A nanobody against a Sphingomonas DUF2141 domain-containing protein

The starting design is a 115-residue nanobody (VHH) that sits mostly on loops of its target, a DUF2141 domain-containing protein from Sphingomonas. All structures and effects described here come from computation, not experiment.

Target sequence: MRIGIAWAFAWAAIALAPAASAQIGEDSESCRNGRGPAIQVNVQGLKDRSGELWLELYPANDTDYLRSDTDLVAEGKVFRRTRSRLPAAGDVAICVRVPQPGTYAVLLRHNRIGRDKFSFWSDGAGIPANRALVRSKPSVEQARVVAGAGITTVSVQMQYLRGFGFSPRS

Starting binder: QVQLQESGGGLVQAGGSLRLSCAASGSDDNIYFMTWYRQAPGKQREWVATMADNGSTEYASSVEGRFTLSRDNAKNTVYLQMNSLKPEDTAVYYCNLFEDFRSYWGQGTQVTVSS

This is the structural model for those sequences.
């Protein structure tokens, strides 16, 4: 009679926690907890950690993209700004909630000097298409994000002034 | 809406001086990113000088040391002082303001430098 003893080896999978990106901004809990609809921007190419990072949400049309926040809000149109001081080190992700699944436009801004208006000399900017920014309004097509019911993630390369235009830092 | 008015162009002999003005109206913000361009007949528009919104300045190599930017915030005006003028400085000079991802242009002012 053969007596087979089966040894069940239970491998405890060591879940190596990925190096957590700092989830920043007023809406960070939504992205951290998977409670959409929201857009998460994974930020690349920060020049430094001075000032704040702003993520701005706009209607996805050329007329309303980058309009005054006070005008958009007064007209009952989509606008939301989330912001945070930058952490001293590590990867950065910034979150913005959206009112419902759909198409939106975004601007990522590195507000290095604390002005409401964008400073070409001091600030950085990024858009989802990651095309080189020039001294003109980006088209809404370059800034568009299609958000689902969950967390929609995009990577954005921050750009800073070099001569007369913007360049990615990497 | 922001409007720009250039002035101060004219005819001057080589080695002479002119001061161009670019006055902005329709903005409550006294901090501007202002750029001078010039265009000679049959040539592409070229960059001349930039004043950043923090007051820092940059110049094209062809004008550095001869041209100087300054600003009067009370008048919302940027000046281009042009010294040691050469015939190759002959062009229409344009000012440009870029604010919140929008670009505004003046009508231009003619500068003619005779030899």
């Amino acid at each position: 009679m053969r007596i087979g003893i089966a040894w069940a080896f239970a491998w405890a999978a060591i879940a190596l926690a990925p190096a957590a990106s700092a989830q920043i901004g007023e809406d960070s809990e939504s992205c951290r907890n998977g409670r959409g609809p929201a857009i998460q921007v994974n930020v690349q190419g920060l020049k430094d950690r001075s000032g704040e990072l702003w993520l701005e949400l706009y209607p996805a049309n050329d007329t309303d993209y980058l309009r005054s926040d006070t005008d958009l809000v007064a007209e009952g149109k989509v606008f939301r700004r989330t912001r945070s001081r930058l952490p001293a080190a590590g990867d950065v992700a910034i979150c913005v909630r959206v009112p419902q699944p759909g198409t939106y436009a975004v601007l990522l801004r590195h507000n290095r000097i604390g002005r409401d208006k964008f400073s070409f000399w001091s600030d950085g900017a990024g858009i989802p298409a990651n095309r080189a920014l020039v001294r003109s309004k980006p088209s809404v097509e370059q800034a568009r994000v299609v958000a689902g019911a969950g967390i929609t993630t995009v990577s954005v390369q921050m750009q800073y002034l070099r001569g007369f235009g913007f360049s990615p830092r990497s | 809406q922001v409007q720009l008015q250039e002035s101060g162009g004219g005819l001057v002999q080589a080695g002479g001086s002119l001061r161009l003005s670019c006055a902005a109206s329709g903005s409550d913000d006294n901090i501007y990113f202002m750029t001078w361009y010039r265009q000679a007949p049959g040539k592409q528009r070229e960059w001349v000088a930039t004043m950043a919104d923090n007051g820092s300045t940059e110049y094209a190599s062809s004008v550095e040391g001869r041209f100087t930017l300054s600003r009067d915030n009370a008048k919302n005006t940027v000046y281009l002082q042009m010294n040691s003028l050469k015939p190759e400085d002959t062009a229409v000079y344009y000012c440009n303001l870029f604010e919140d991802f929008r670009s505004y242009w003046g009508q231009g002012t003619q500068v003619t430098v005779s030899s």

Numbering runs sequentially along each chain, without an antibody scheme. In CDR1, Asp29 forms a salt bridge with target Arg115, and Phe33 lies against target Phe120 and Arg135. CDR2 gathers around target Trp121. In CDR3, Glu99 pairs with target Lys117, while Phe101 nestles among target Leu66, Leu107, Phe118 and Pro138. Every mutation below is in the binder.

The first design carries p.Phe33Trp, at the CDR1 ring touching target Phe120 and Arg135. One would expect this variant to bind more tightly than the start, and it becomes the current lead. Trp33 keeps both contacts and adds target Trp121 and Phe164, probably because the larger indole spans more of this aromatic patch. Binder Asp53 gains hydrogen bonds to the target backbone, although binder Thr35 and Tyr37 lose theirs to target Arg135.

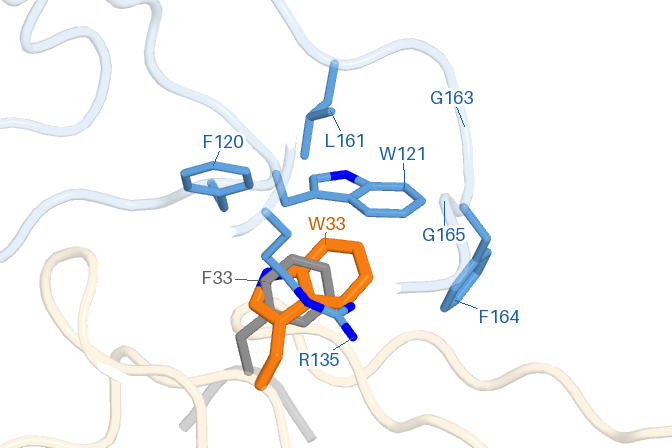
Close-up of p.Phe33Trp near target Phe120, Trp121, Arg135 and Phe164, with the old side chain gray, the new one orange and target residues blue. In every panel, a dashed line is a polar contact in that particular model; only those that persist from model to model count as bonds in the text.

Next, p.Thr50Arg replaces a CDR2 residue that only grazes target Arg135 and Phe164. It is expected to lower affinity sharply, and the current lead stands. No reliable pose emerges. A long cationic side chain may be crowded here, or repelled by target Arg135.

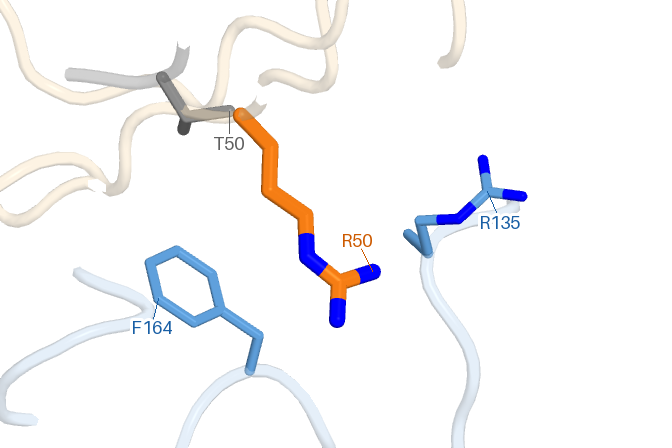
The p.Thr50Arg site beside target Arg135 and Phe164.

Another design pairs p.Asp29Leu with p.Glu58Arg. Asp29 bridges to target Arg115 and touches target Lys117, while Glu58 in CDR2 rests on target Phe164. Predicted affinity falls far below that of the current lead, and the pair is dropped. The complex cannot be modeled with confidence. Losing an acid beside basic target residues could matter, but either mutation may be responsible.

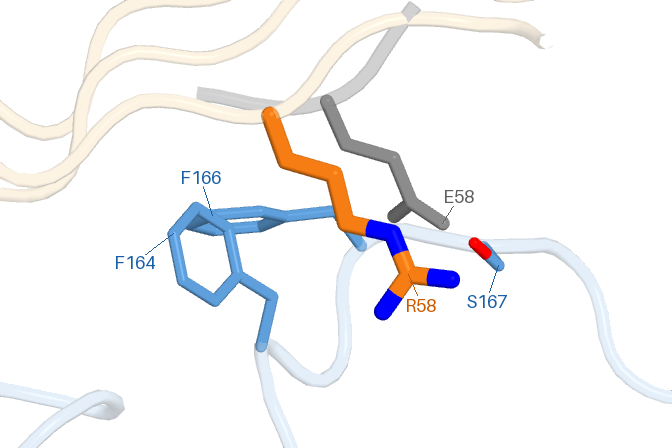
The p.Glu58Arg site with target Phe164, Phe166 and Ser167.

The mutations p.Asp29Ala, p.Thr50Ser and p.Asp100Arg come together. They alter the acid paired with target Arg115, the light contact with target Arg135 and Phe164, and a CDR3 residue that touches target Lys117 and hydrogen-bonds to the backbone of target Phe118. The modeled interaction is greatly weakened, so none is kept. The pose is uncertain, but removing two acids and adding an arginine plausibly suits this basic loop poorly.

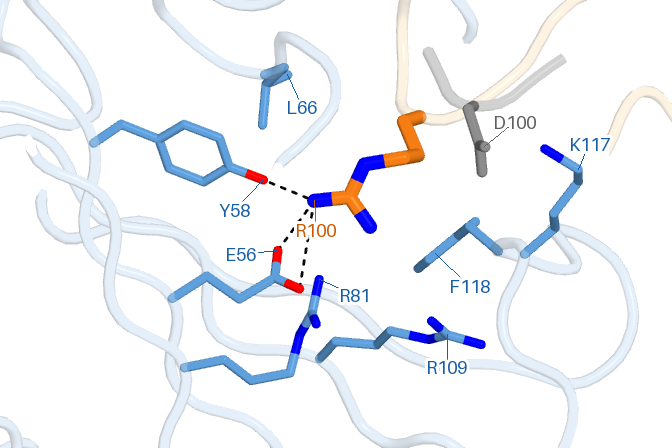
The p.Asp100Arg site with target residues including Leu66, Arg109, Lys117 and Phe118.

On its own, p.Glu58Leu changes the residue resting on target Phe164. The computed binding call is much weaker than the current lead, which stays. Leu58 still touches that ring, and binder Asp53 gains a salt bridge with target Arg115. However, binder Trp33 loses target Phe164 and binder Ile31 loses target Ser119. These shifts do not readily explain so large a drop.

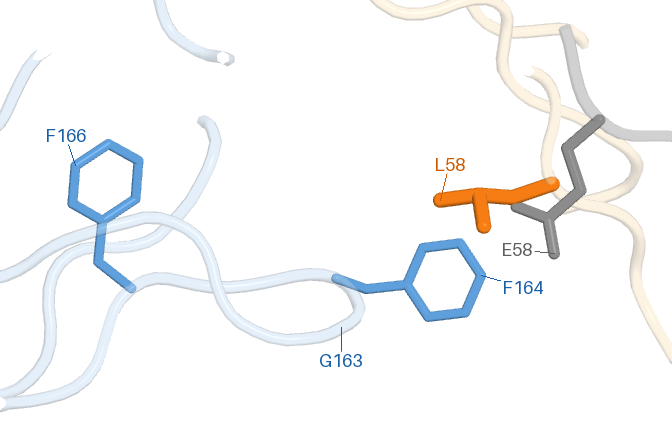
The p.Glu58Leu site with target Gly163, Phe164 and Phe166.

The next design combines p.Asp29Ser, at the salt bridge to target Arg115, with p.Asn54Arg, at a CDR2 contact with target Trp121. Modeling suggests that the binder loses much of its affinity, and both are discarded. There is no dependable pose to inspect. The added bulk and the shift toward positive charge are both possible causes.

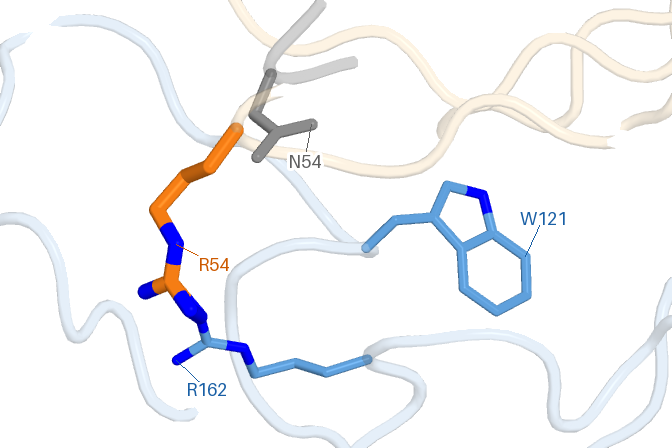
The p.Asn54Arg site with target Trp121 and Arg162.

In p.Asn30Gln with p.Ser56Gly, the old CDR1 asparagine just brushes target Arg115, and the CDR2 serine lies against target Trp121 and Phe164. One would expect this variant to bind far more weakly than the current lead, and it is set aside. Its placement is unresolved. Glycine might remove packing and loosen CDR2, though its effect is not isolated.

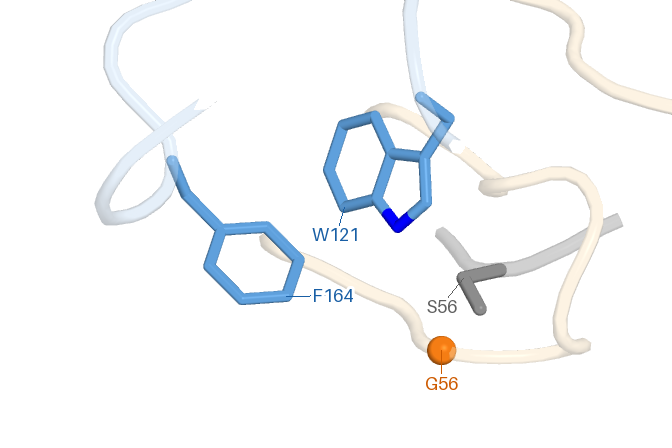
The p.Ser56Gly site with target Trp121 and Phe164.

A further design carries p.Ile31Val, p.Thr50Val and p.Arg102His. Ile31 touches target Arg115, Lys117 and Ser119, and Thr50 skims target Arg135 and Phe164. Arg102 in CDR3 hydrogen-bonds to the backbone of target Leu66 and lies against target Arg67. The set is expected to raise affinity, and all three enter the current lead. Val31 keeps the same partners, Val50 settles onto target Phe164, and His102 retains the backbone bond while touching target Lys137. Binder Phe101 loses a contact with target Phe120. Nonpolar packing at 50 and less positive charge at 102 may both help, but their shares are unknown.

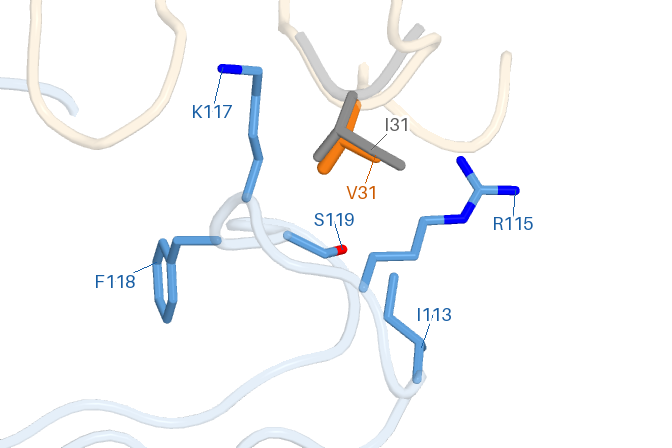
The p.Ile31Val site with target Ile113, Arg115, Lys117 and Ser119.

Then p.Asp53Met replaces a CDR2 residue that hydrogen-bonds to target Ser119 and to the backbone of target Phe120 and Trp121. Predicted affinity decreases steeply, leaving the current lead in place. No trustworthy pose is found. Methionine cannot reproduce the carboxylate's hydrogen bonds, which likely anchor CDR2.

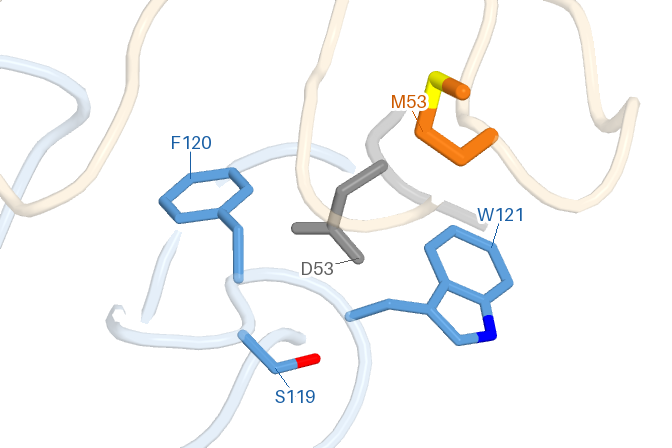
The p.Asp53Met site with target Ser119, Phe120 and Trp121.

Another design joins p.Asp29Leu, p.Asp100Gly and p.Phe101Ser. Both aspartates touch target Lys117, Asp100 also bonds to the backbone of target Phe118, and Phe101 sits among target Leu66, Leu107, Phe118 and Pro138. The modeled interaction is severely weakened, and the set is dropped. Without a credible pose, one can only infer that losing two acids and a ring in a hydrophobic pocket removes too much.

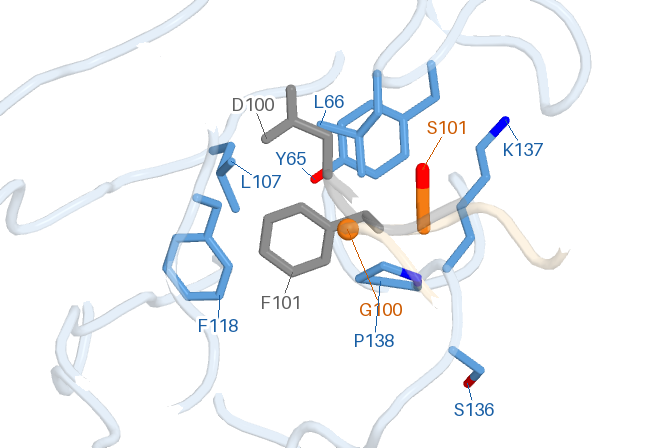
The p.Phe101Ser and p.Asp100Gly variant laid onto the earlier design's pose, with target Leu66, Leu107, Phe118 and Pro138.

The pair p.Asn30Phe and p.Glu58Lys changes one residue with no steady target contact and one resting on target Phe164. The computed call is weaker binding, so the current lead is unchanged. Phe30 scarcely reaches target Arg115, and Lys58 still lies on target Phe164. Binder Ser27 and Glu99 gain polar contacts with target Lys117, so the contacts leave the decline unexplained.

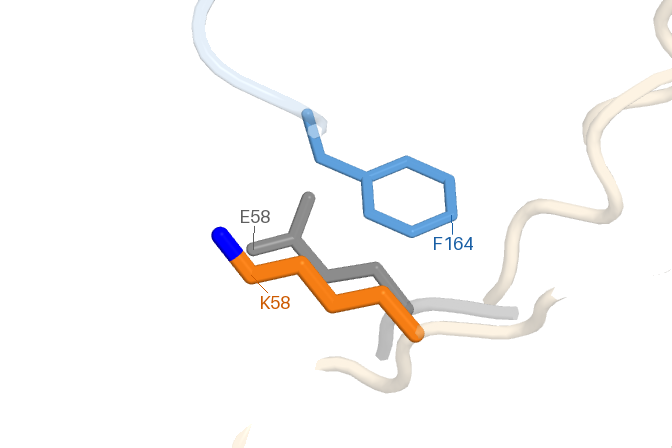
The p.Glu58Lys site with target Phe164.

Next, p.Glu58Lys is paired with p.Val31Leu. Glu58 contacts target Phe164, and Val31 touches target Arg115, Lys117 and Ser119. Modeling suggests that the binder gains affinity, and both mutations join the current lead. Leu31 trades target Ser119 for Ile113, and Lys58 stays on target Phe164. Binder Glu99 gains a salt bridge with target Lys117, while binder Phe101 loses target Pro138. Leucine's longer reach to a nonpolar partner may help. Lys58 has now appeared in both a loss and a gain, so its own contribution is unclear.

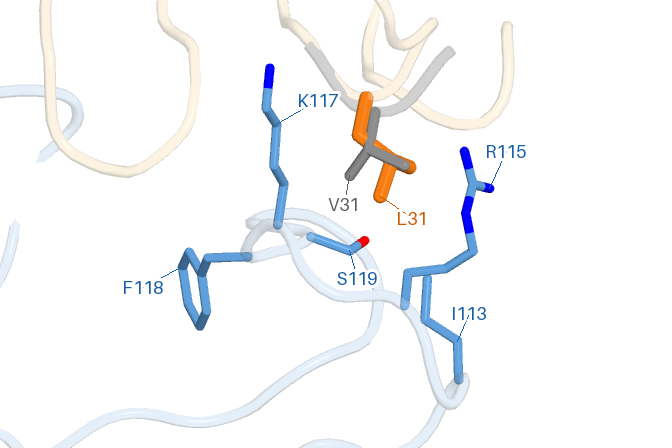
The p.Val31Leu site with target Ile113, Arg115, Lys117 and Ser119.

The following design carries p.Ala52Gly, p.Phe98Tyr and p.Asp100Phe. Ala52 touches target Trp121, Phe98 lies against target Phe120, Arg135 and Ser136, and Asp100 engages target Lys117 and the Phe118 backbone. One would expect much weaker binding than with the current lead, and none is retained. The binder has no convincing placement. Lost packing at 52, a crowded hydroxyl at 98 or the missing carboxylate at 100 could each contribute.

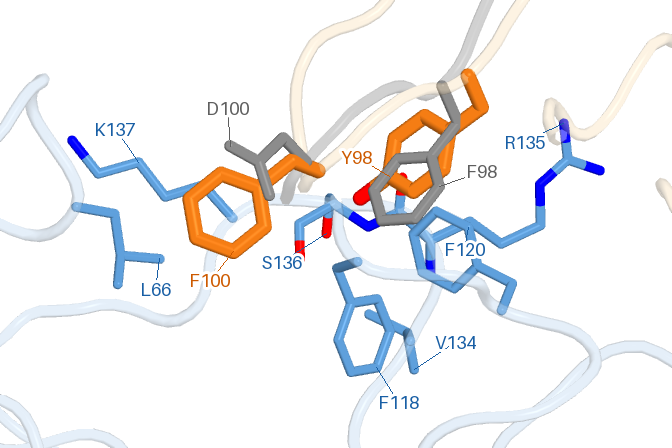
The p.Phe98Tyr and p.Asp100Phe sites with target Phe118, Phe120, Arg135 and Ser136.

The mutation p.Glu99Asp shortens a CDR3 acid that both lies along target Lys117 and forms a salt bridge with it. This is expected to lower affinity, so Glu99 stays. Asp99 keeps the bridge but loses the packing, suggesting that the extra methylene is useful. Elsewhere, binder Asp29 replaces Asp28 in pairing with that lysine, and binder Val50 reaches target Phe166.

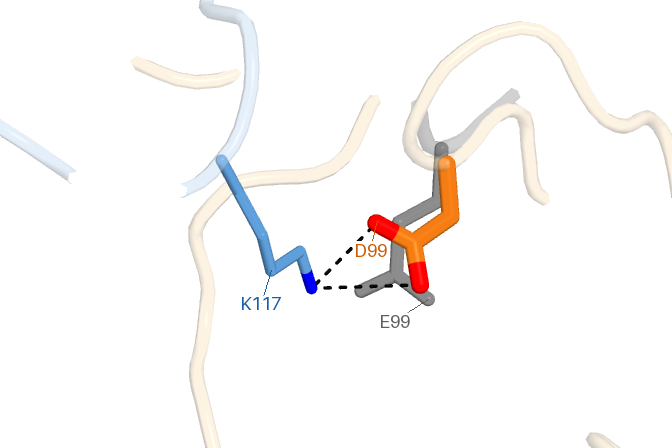
The p.Glu99Asp site with target Lys117.

In p.Val50Glu with p.Asp53His, the old valine rests on target Phe164 and the aspartate hydrogen-bonds along target Ser119 to Trp121. Predicted affinity drops markedly, and the current lead holds. Glu50 still touches target Phe164, while His53 contacts target Trp121 and Leu161 without the former hydrogen bonds. Binder Trp33 and Asn96 gain bonds to target Arg135, but binder Asp29, Leu31 and Ser56 each lose packing. Loss of the Asp53 anchor would agree with the methionine result, although Glu50 may share the blame.

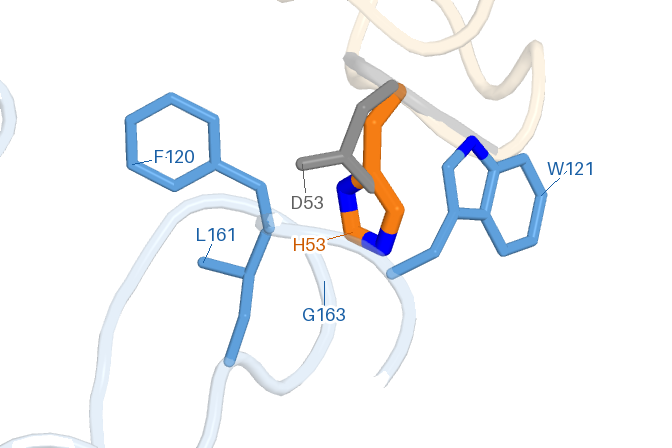
The p.Asp53His site, with the old binder laid onto the new pose, beside target Phe120, Trp121 and Leu161.

The best design overall carries p.Ile31Leu, p.Phe33Trp, p.Thr50Val, p.Glu58Lys and p.Arg102His. It is predicted to bind far better than the start, with a confidently modeled interface.

Final binder: QVQLQESGGGLVQAGGSLRLSCAASGSDDNLYWMTWYRQAPGKQREWVAVMADNGSTKYASSVEGRFTLSRDNAKNTVYLQMNSLKPEDTAVYYCNLFEDFHSYWGQGTQVTVSS

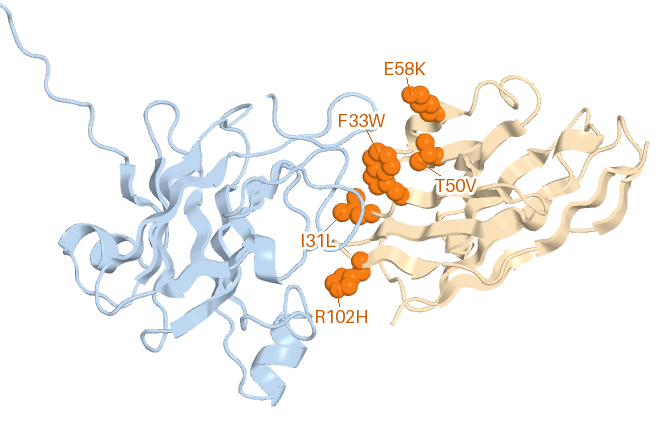
The whole final complex, with the target pale blue, the binder pale orange and side chains that differ from the start as orange spheres.

Against this target, the predictions favor a large aromatic at binder position 33, spanning target Phe120, Trp121, Arg135 and Phe164. They also favor aspartate at 53 to hydrogen-bond along target Ser119 to Trp121, and glutamate over aspartate at 99 beside target Lys117. Support from combined mutations is less direct. It points to keeping binder Asp29 and Asp100 at the basic target loop, Phe98 against target Phe120, and Phe101 in the pocket lined by target Leu66, Leu107 and Phe118. Binder Leu31, Val50, Lys58 and His102 are compatible with the best predicted binding, though none is tested alone. The predictions argue against arginine at 50, leucine at 58, methionine at 53, and combinations that strip away the acids facing target Arg115 and Lys117.